User: The target is a MoaF-like domain-containing protein from Bacteroidota, and the binder is a 69-residue minibinder. How does the starting design sit on it?
Target sequence: MKNSLTGKTFLADLGAFKSELFFESENSLVFKIVDGGGPGEQGHTEKVQITISQVRPQVYMVAWKEATGATVTHIEDHENGILYSNATLPDGSFYPMKGTIRIL
Starting design: MERELTPEEKRREAEEAYREVLRLLREIRRNGRRRRTIRRLRRHARRVMRYGGGKLSFGEAQAVPAALQ

Modelled complex:
């Protein structure tokens, strides 16, 4: 499957934390936790295997599991720059959030 | 006179704050969103972002702002 996200990096902003999302391939993504240029070390970087579906032109559902066991499901509305993100941690806690997404 | 933390001190600060954030998120799940717990979570989340935001995964990092809602 080919999609328009591959090869691009996006900034996801979900509040106190920001992340850069690099779509490395059609089935992989590298995220990096950033804080908007604050002091200290660069954030955690992790490559994950993703499932991606085009819901509508410029709108994608992206899902992955992290090394910690957390799962993340996104609806990425690249037309309007809106990100819906659901995270579920290994203990079952659930964190639905709405934020923004833009190309870097 | 204040001085900047050394790299080792920053790592220690980040590790401690990271453990506290995870502990507080579990506490919220078990005991609810008590004012004291939320205040502590906000404080330690700022420490993690200052010195070691990279220890949190994407899902873990997302939990902090969601828990503060």
């Amino acid at each position: 499957m080919k999609n328009s996200l591959t090869g691009k990096t996006f900034l996801a902003d979900l509040g106190a934390f920001k992340s850069e999302l690099f779509f490395e391939s059609e089935n992989s993504l590298v995220f990096k936790i950033v804080d908007g240029g604050g002091p200290g070390e660069q954030g955690h970087t992790e490559k994950v295997q993703i499932t991606i579906s085009q819901v509508r032109p410029q709108v994608y559902m992206v899902a992955w599991k992290e090394a910690t066991g957390a799962t993340v499901t996104h609806i990425e509305d690249h037309e309007n720059g809106i990100l819906y993100s659901n995270a579920t941690l290994p203990d079952g806690s659930f964190y639905p959030m709405k934020g923004t997404i833009r190309i870097l | 006179m204040e001085r900047e933390l050394t790299p080792e001190e920053k790592r220690r600060e980040a590790e401690e704050a990271y453990r506290e954030v995870l502990r507080l998120l579990r506490e919220i799940r078990r005991n609810g969103r008590r004012r004291r717990t939320i205040r502590r979570l906000r404080r330690h989340a700022r420490r993690v972002m200052r010195y070691g935001g990279g220890k949190l995964s994407f899902g873990e990092a997302q939990a902090v702002p969601a828990a503060l809602q």

Model: Structures and binding outcomes alike are computed here; nothing has been measured. In the model, the binder's third helix and the loop before it cover a largely stranded face of the target. Binder Phe58 sits in a pocket lined by target Leu14, Ser19, Leu21, Phe31, Ile33, Trp64, Val72 and His74. Nearby, binder Gln62 hydrogen-bonds to target Ser85 and to the backbone of Tyr95. Binder Met49, Leu56, Ala61, Val64 and Pro65 gather around target Phe17, while Ala63, Ala66 and Gln69 lie along target Tyr95 and Met97. On helix 1, Arg29 rests against target Asp91 and Ser93.

User: Start in that pocket. Rate F58H as positive, negative, or null for affinity.

Model: Positive, most likely, by a plain margin. Phe58 fills the pocket with purely nonpolar contact, and its backbone hydrogen-bonds to target Glu66. His58 stays against Ser19, Phe31, Trp64, Val72 and His74, gives up Leu14, Leu21 and Ile33, and adds hydrogen bonds to Ser19 and His74. The likely reason is that the pocket has polar groups among its greasy ones, and histidine is an aromatic ring that can serve both. The working design now carries F58H.

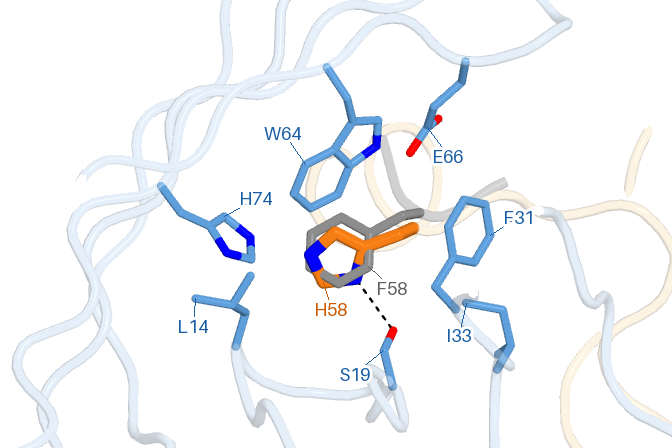
F58H in close-up, with the old side chain in gray, the new one in orange, and target residues Leu14, Ser19, Phe31, Ile33, Trp64, Glu66 and His74 in blue. The close-ups each come from a single predicted structure, whose polar contacts are dashed; some don't hold up in repeat predictions, and the text doesn't count them.

User: Now helix 1. Could you give me your best estimate of whether R26Y strengthens, weakens or preserves binding to the target?

Model: Preserves it, by this estimate. Arg26 only grazes target Asp91, and Tyr26 does the same. The mutation removes a positive charge near an acidic residue, but the contact was probably too slight for that to matter. R26Y is not carried forward, so the working design keeps Arg26.

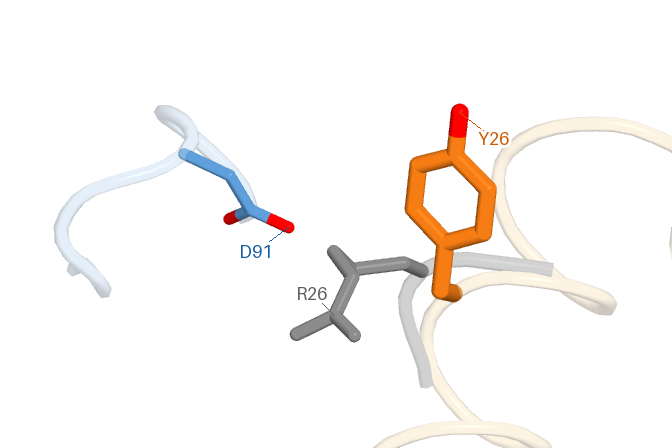
R26Y in close-up beside target Asp91.

User: Turn to the loop before helix 3. Explain what G54Q does to binding.

Model: It impairs binding, the model predicts, by a plain margin. Gly54 lies lightly against target His44. Gln54 touches His44 and Gly37 just as lightly, so the longer polar side chain finds no firm partner. Meanwhile binder Met49 trades its contact with target Asp35 for one with Gly36. A plausible reading is that this tight spot has little use for a side chain at all. Gly54 stays.

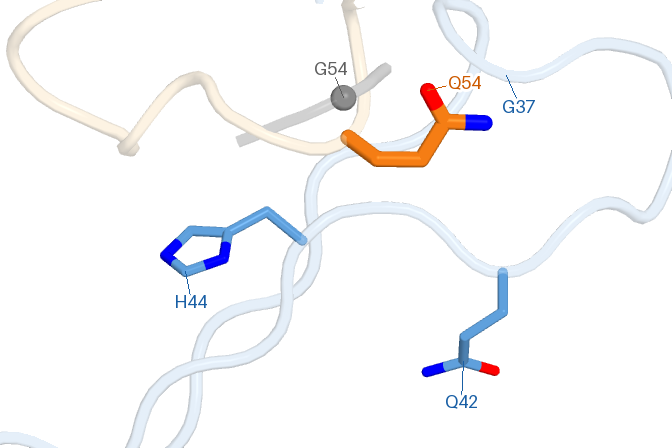
G54Q in close-up, with target residues Gly37, Gln42 and His44.

User: Next, a pair: L25N on helix 1 with E60K on helix 3. In what direction, if any, would they move binding?

Model: Downward, and by a large predicted margin. Leu25 lies lightly near target Leu89 and Tyr95, and Glu60 near Glu66, Thr68 and Leu89. With both mutations in place, the model can't settle on how the binder docks, so there are no new contacts to compare. Polar asparagine may suit the Leu89 and Tyr95 neighborhood poorly, but the pair was never split, so neither change can be singled out. Leu25 and Glu60 stay.

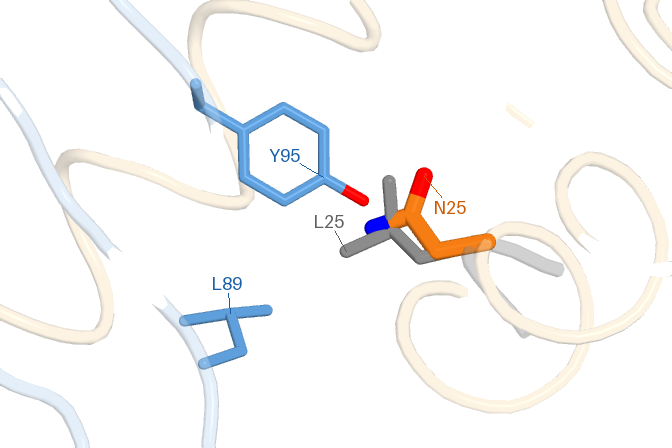
L25N laid onto the earlier design's pose, with target residues Leu89 and Tyr95.

User: Another pair: A45N on helix 2 and A66M on helix 3. Rate them together as positive, negative, or null for affinity.

Model: Negative, most likely, and strongly so. Ala45 sits against target Phe17, and Ala66 against Tyr95 and Met97. Both are small residues in close contact, and both replacements are larger, so crowding is a reasonable suspicion. The docked arrangement is lost in the prediction, however, which leaves no way to see which change matters more. Both alanines stay.

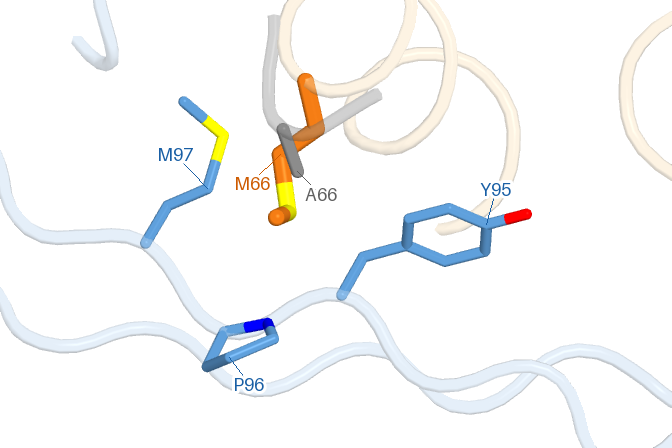
A66M in close-up, with target residues Tyr95, Pro96 and Met97.

User: Back to the pocket: H58M, made together with K55Y in the loop. Could you give me your best estimate of whether the pair strengthens, weakens or preserves binding?

Model: Weakens, by this estimate, and by a lot. Lys55 merely brushes target His44, whereas His58 hydrogen-bonds to Ser19 and His74 and lies against Phe31, Trp64 and Val72. Methionine can fill space, but it has neither an aromatic ring nor histidine's hydrogen bonds, which may contribute to the fall. K55Y could share the blame, and with no reliable pose the model can't separate them. His58 and Lys55 stay.

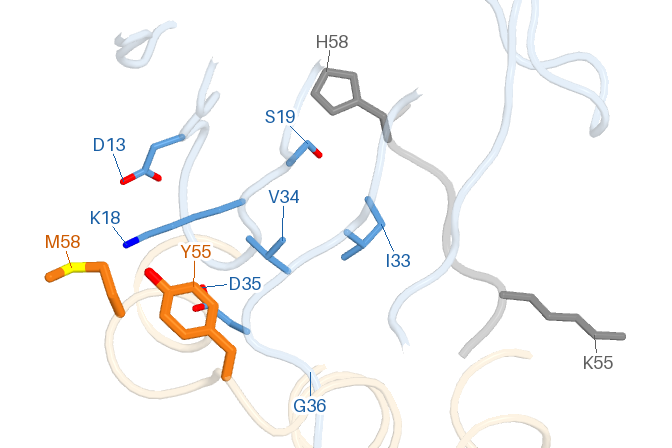
H58M and K55Y laid onto the earlier design's pose, with target residues Asp13, Lys18, Ser19, Ile33, Val34, Asp35 and Gly36.

User: One turn along helix 3 is Gln62. Explain what Q62H does to the binding of the binder.

Model: It is predicted to impair binding severely. Gln62 touches target Leu14, Ser85, Ala87 and Met97, and its side chain hydrogen-bonds to Ser85 and to the backbone of Ser85 and Tyr95. Histidine is also polar, so polarity alone doesn't settle the matter; its rigid ring may simply fit less well than glutamine's flexible chain. That remains a guess, because the model finds no dependable placement for the variant. Gln62 stays.

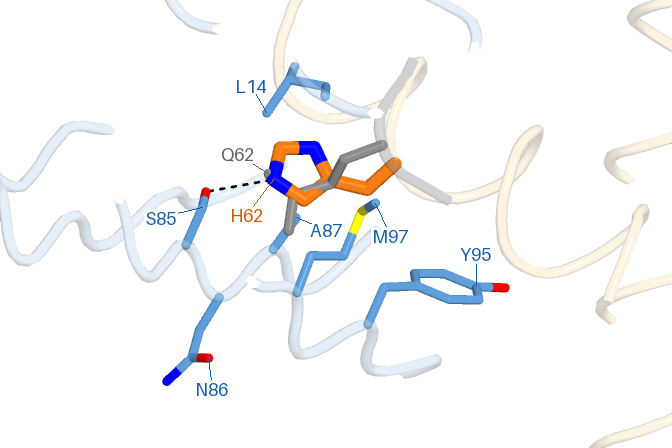
Q62H in close-up, with target residues Leu14, Ser85, Asn86, Ala87, Tyr95 and Met97.

User: In the loop again, in what direction, if any, would L56P move binding to the target?

Model: Downward, by a large predicted margin. Leu56 rests its nonpolar side chain on target Phe17. Proline is nonpolar too, but it is smaller and stiffens the backbone, which may not suit this loop. The binder's predicted position becomes unreliable, so the fate of the Phe17 contact can't be read. Leu56 stays.

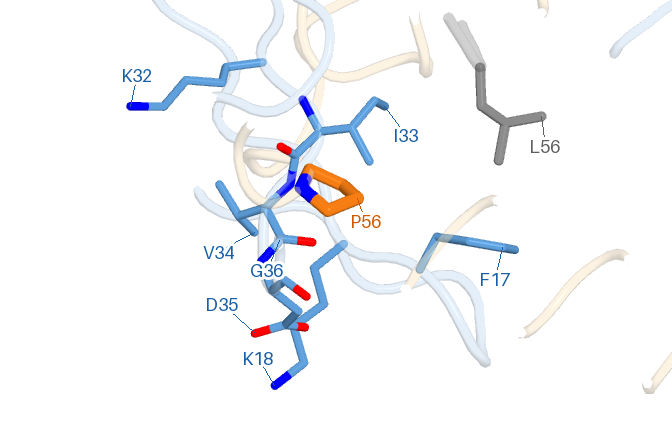
L56P laid onto the earlier design's pose, with target residues Phe17, Lys18, Lys32, Ile33, Val34, Asp35 and Gly36.

User: Take S57A in the loop together with P65L on helix 3. Rate the pair as positive, negative, or null for affinity.

Model: Negative, most likely, with a large drop. Ser57 hydrogen-bonds to target Glu66 and touches Phe31; Pro65 lies against Gly15 and Met97. Alanine lacks the serine hydroxyl, so its side chain can't make a hydrogen bond, while leucine brings more bulk to position 65. Either could hurt, but the two were made together and no trustworthy docking emerges. Ser57 and Pro65 stay.

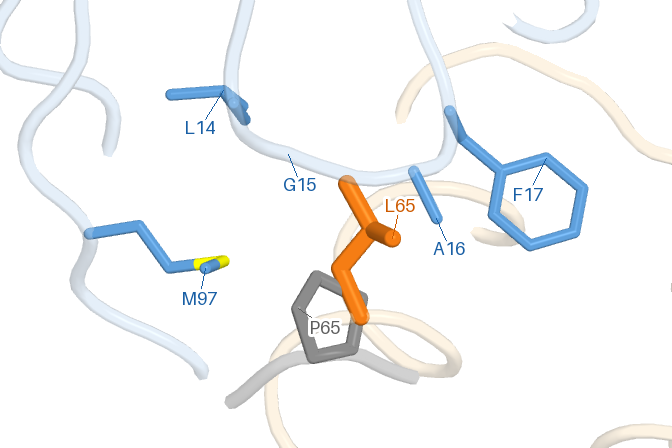
P65L in close-up, with target residues Leu14, Gly15, Ala16, Phe17 and Met97.

User: Position 62 again: Q62M, paired with A67Q. Could you give me your best estimate of whether they strengthen, weaken or preserve binding?

Model: They weaken it, by this estimate, and heavily. Methionine is about as long as glutamine but can't replace its hydrogen bonds to target Ser85 and the Tyr95 backbone, which is a likely part of the problem. Ala67 has no lasting contact with the target, though A67Q can't be cleared, since it was never tried alone. Here too the model reaches no clear docked pose. Gln62 and Ala67 stay.

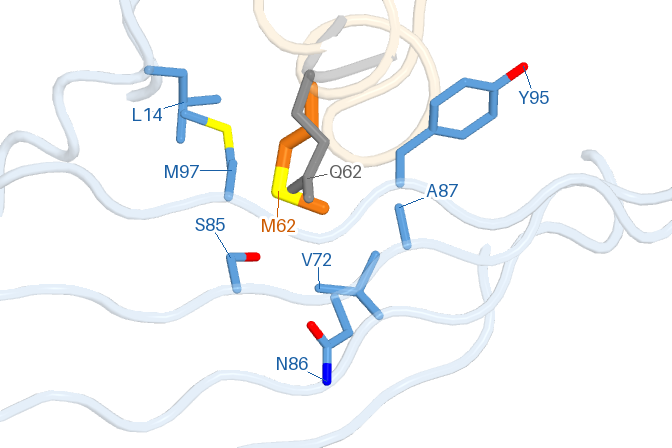
Q62M in close-up, with target residues Leu14, Val72, Ser85, Asn86, Ala87, Tyr95 and Met97.

User: Same position, shorter side chain, on its own. Explain what Q62T does to binding.

Model: It enhances binding, the model predicts, by a plain margin. Thr62 keeps a hydrogen bond to target Ser85 and still lies against Ser85 and Ala87, but it gives up Leu14, Met97 and the bonds to the target backbone. Around it, binder Ala63 gains contact with Leu89, and Pro65 moves from Gly15 to Leu14. Fewer contacts at 62 alongside a better prediction suggests that a compact polar residue fits here, though the contacts don't fully explain the gain. The working design now carries F58H and Q62T.

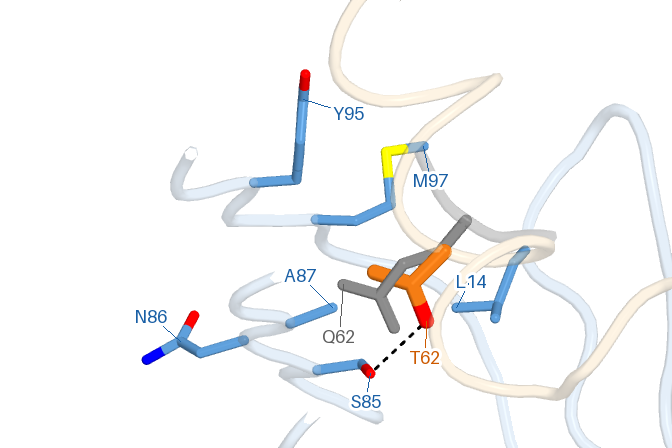
Q62T in close-up, with target residues Leu14, Ser85, Asn86, Ala87, Tyr95 and Met97.

User: Back on helix 1, in what direction, if any, would R29M move binding to the target?

Model: Downward, plainly, in the prediction. Arg29 forms a salt bridge with target Asp91, hydrogen-bonds to its backbone, and lies against Asp91 and Ser93. Met29 still touches both residues, but having no charge it can't form the salt bridge. New contacts elsewhere, from Met49 to Ala16 and from the Gly52 backbone to the Gly36 backbone, don't appear to make up for it. Arg29 stays.

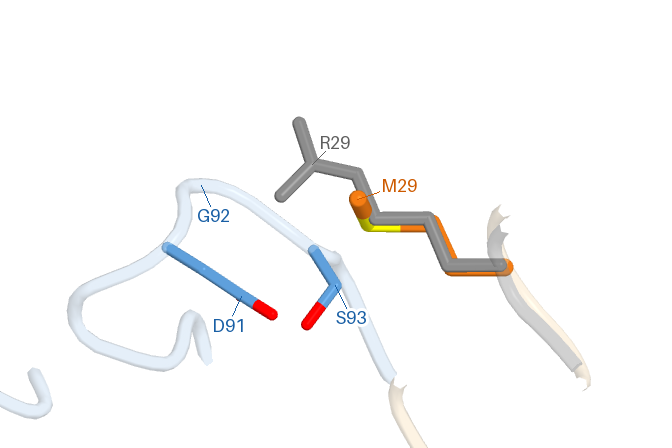
R29M in close-up, with target residues Asp91, Gly92 and Ser93.

User: At the binder's last residue, rate Q69Y as positive, negative, or null for affinity.

Model: Negative, most likely, by a plain margin. Gln69 sits against target Met97, and so does Tyr69. The listed contact is unchanged, so it doesn't explain the drop; an aromatic ring in reach of a methionine is no guarantee of a gain. Gln69 stays.

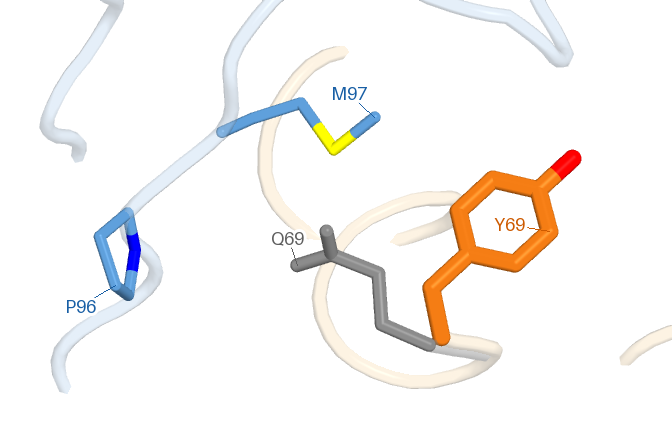
Q69Y in close-up, with target residues Pro96 and Met97.

User: A pair next: R40E on helix 2 and P65A on helix 3. Could you give me your best estimate of whether they strengthen, weaken or preserve binding?

Model: They strengthen it, by this estimate, and by a large margin. Pro65 touches target Leu14, Ala16 and Met97; Ala65 keeps Leu14 and Met97 but loses Ala16. Position 40 has no lasting contact with the target before or after, even though the mutation reverses its charge. The contacts therefore don't account for the size of the gain, and nothing here divides the credit. The working design now carries F58H, Q62T, R40E and P65A.

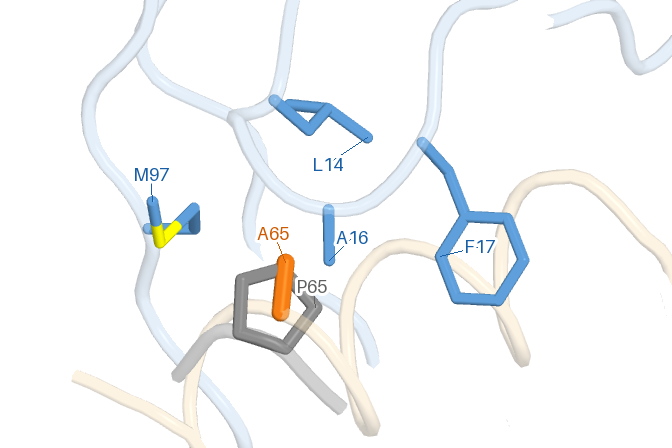
P65A in close-up, with target residues Leu14, Ala16, Phe17 and Met97.

User: Explain what Y18W, on helix 1, does to the binding of the binder.

Model: It is predicted to impair binding strongly. Tyr18 only skims target Thr68, and Trp18 loses even that. The more telling changes are on helix 2, where Ala45 loses target Phe17 and Met49 loses Val34 and Asp35. Perhaps the bulkier tryptophan disturbs how the helices sit, since the small loss at 18 hardly explains so large a fall. Tyr18 stays.

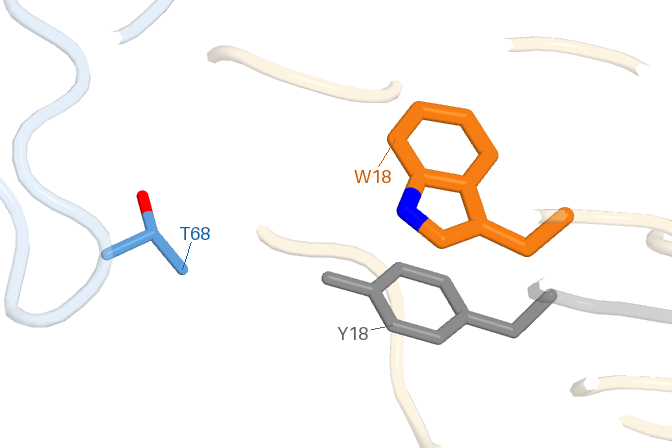
Y18W in close-up beside target Thr68.

User: Positions 45 and 66 again, now as A45T with A66L. In what direction, if any, would they move binding?

Model: Downward, plainly, in the prediction. Thr45 still touches target Phe17, and Leu66 keeps Tyr95 and Met97 while adding Pro96. Thr62 also reaches Met97, and the His58 backbone hydrogen-bonds to Glu66. Against that, Met49 loses Val34 and Ala65 loses Met97. The added bulk may shift neighbors that already fit, but the two changes can't be told apart. Both alanines stay.

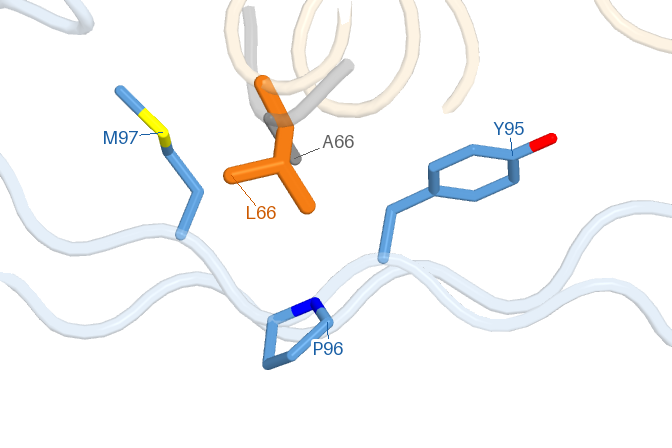
A66L in close-up, with target residues Tyr95, Pro96 and Met97.

User: Rate A65L, alone this time, as positive, negative, or null for affinity.

Model: Negative, most likely, by a plain margin. Ala65 touches target Leu14 and Met97; Leu65 keeps both and adds Phe17, and Thr62 gains Leu14 and Met97. Yet Met49 loses Ile33 and Val34. A larger side chain at 65 probably gains local contact at the expense of the fit on helix 2. Ala65 stays.

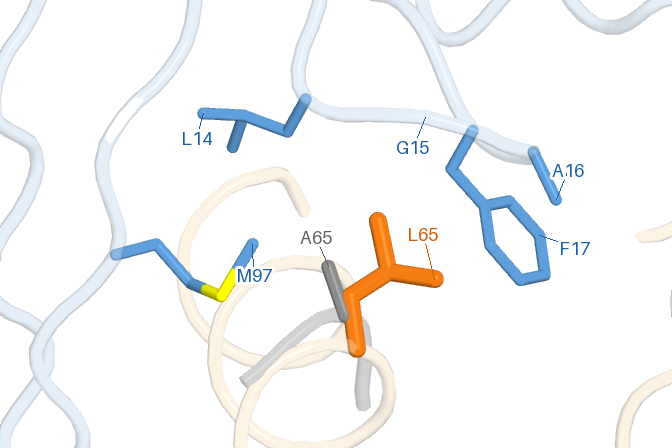
A65L in close-up, with target residues Leu14, Gly15, Ala16, Phe17 and Met97.

User: With the other changes in place, could you give me your best estimate of whether H58F strengthens, weakens or preserves binding to the target?

Model: Weakens, by this estimate, and plainly. Phe58 regains target Leu14, Leu21 and Ile33, adds Ala12, and its backbone again hydrogen-bonds to Glu66. What goes is the pair of side-chain hydrogen bonds from His58 to Ser19 and His74, which phenylalanine can't make. That agrees with F58H in the original setting: the wider nonpolar contact seems worth less than the polar match. His58 stays.

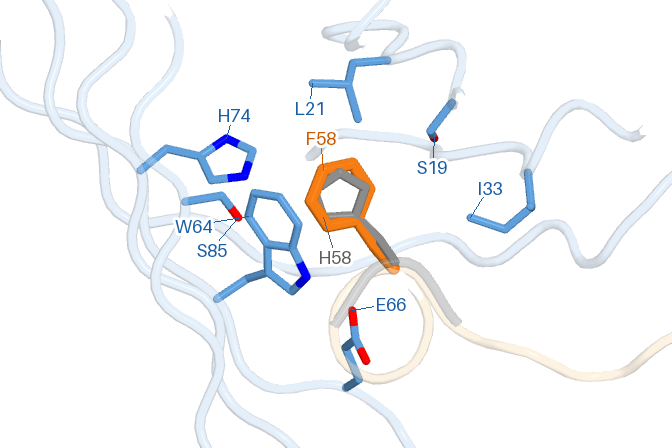
H58F in close-up, with target residues Ser19, Leu21, Ile33, Trp64, Glu66, His74 and Ser85.

User: Which design comes out best overall?

Model: The one carrying F58H, Q62T, R40E and P65A, predicted to bind far better than the starting design.
Best design: MERELTPEEKRREAEEAYREVLRLLREIRRNGRRRRTIRELRRHARRVMRYGGGKLSHGEATAVAAALQ

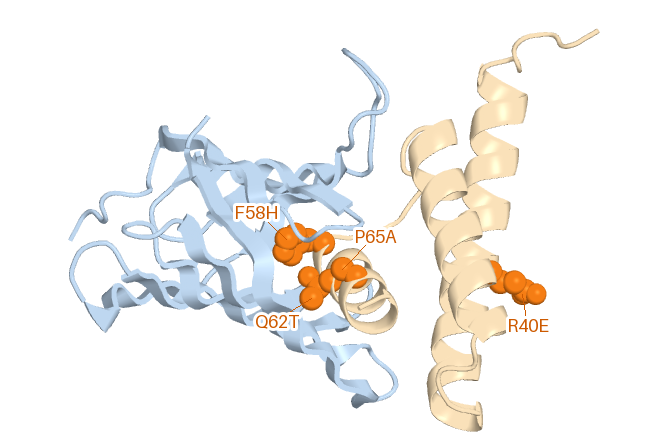
The whole final complex, target in pale blue and binder in pale orange, with the side chains that differ from the start shown as orange spheres.

User: So what does this target want from a binder?

Model: The predictions favor an aromatic side chain at 58 that can also hydrogen-bond. Histidine meets target Ser19 and His74 while resting on Phe31 and Trp64, and it comes out ahead of phenylalanine in both settings tried. At 62 they favor something short and polar: threonine, bonded to Ser85, beats glutamine, while histidine alone and methionine in a pair do badly.

At 29, keep a positive charge for target Asp91. Around target Phe17, keep Leu56 rather than proline. Stay small at 65, where leucine on its own is worse than alanine, and probably at 45 and 66, where larger residues fail but only as pairs. Ser57, with its hydrogen bond to Glu66, looks worth keeping, though its loss was tested only alongside P65L. Leave Gly54 without a side chain.

Avoid judging a mutation by added contact alone: A65L and H58F both gain nonpolar neighbors and are still predicted to bind less well. And keep R40E and P65A together until they are tested apart, because their large predicted gain has no clear owner.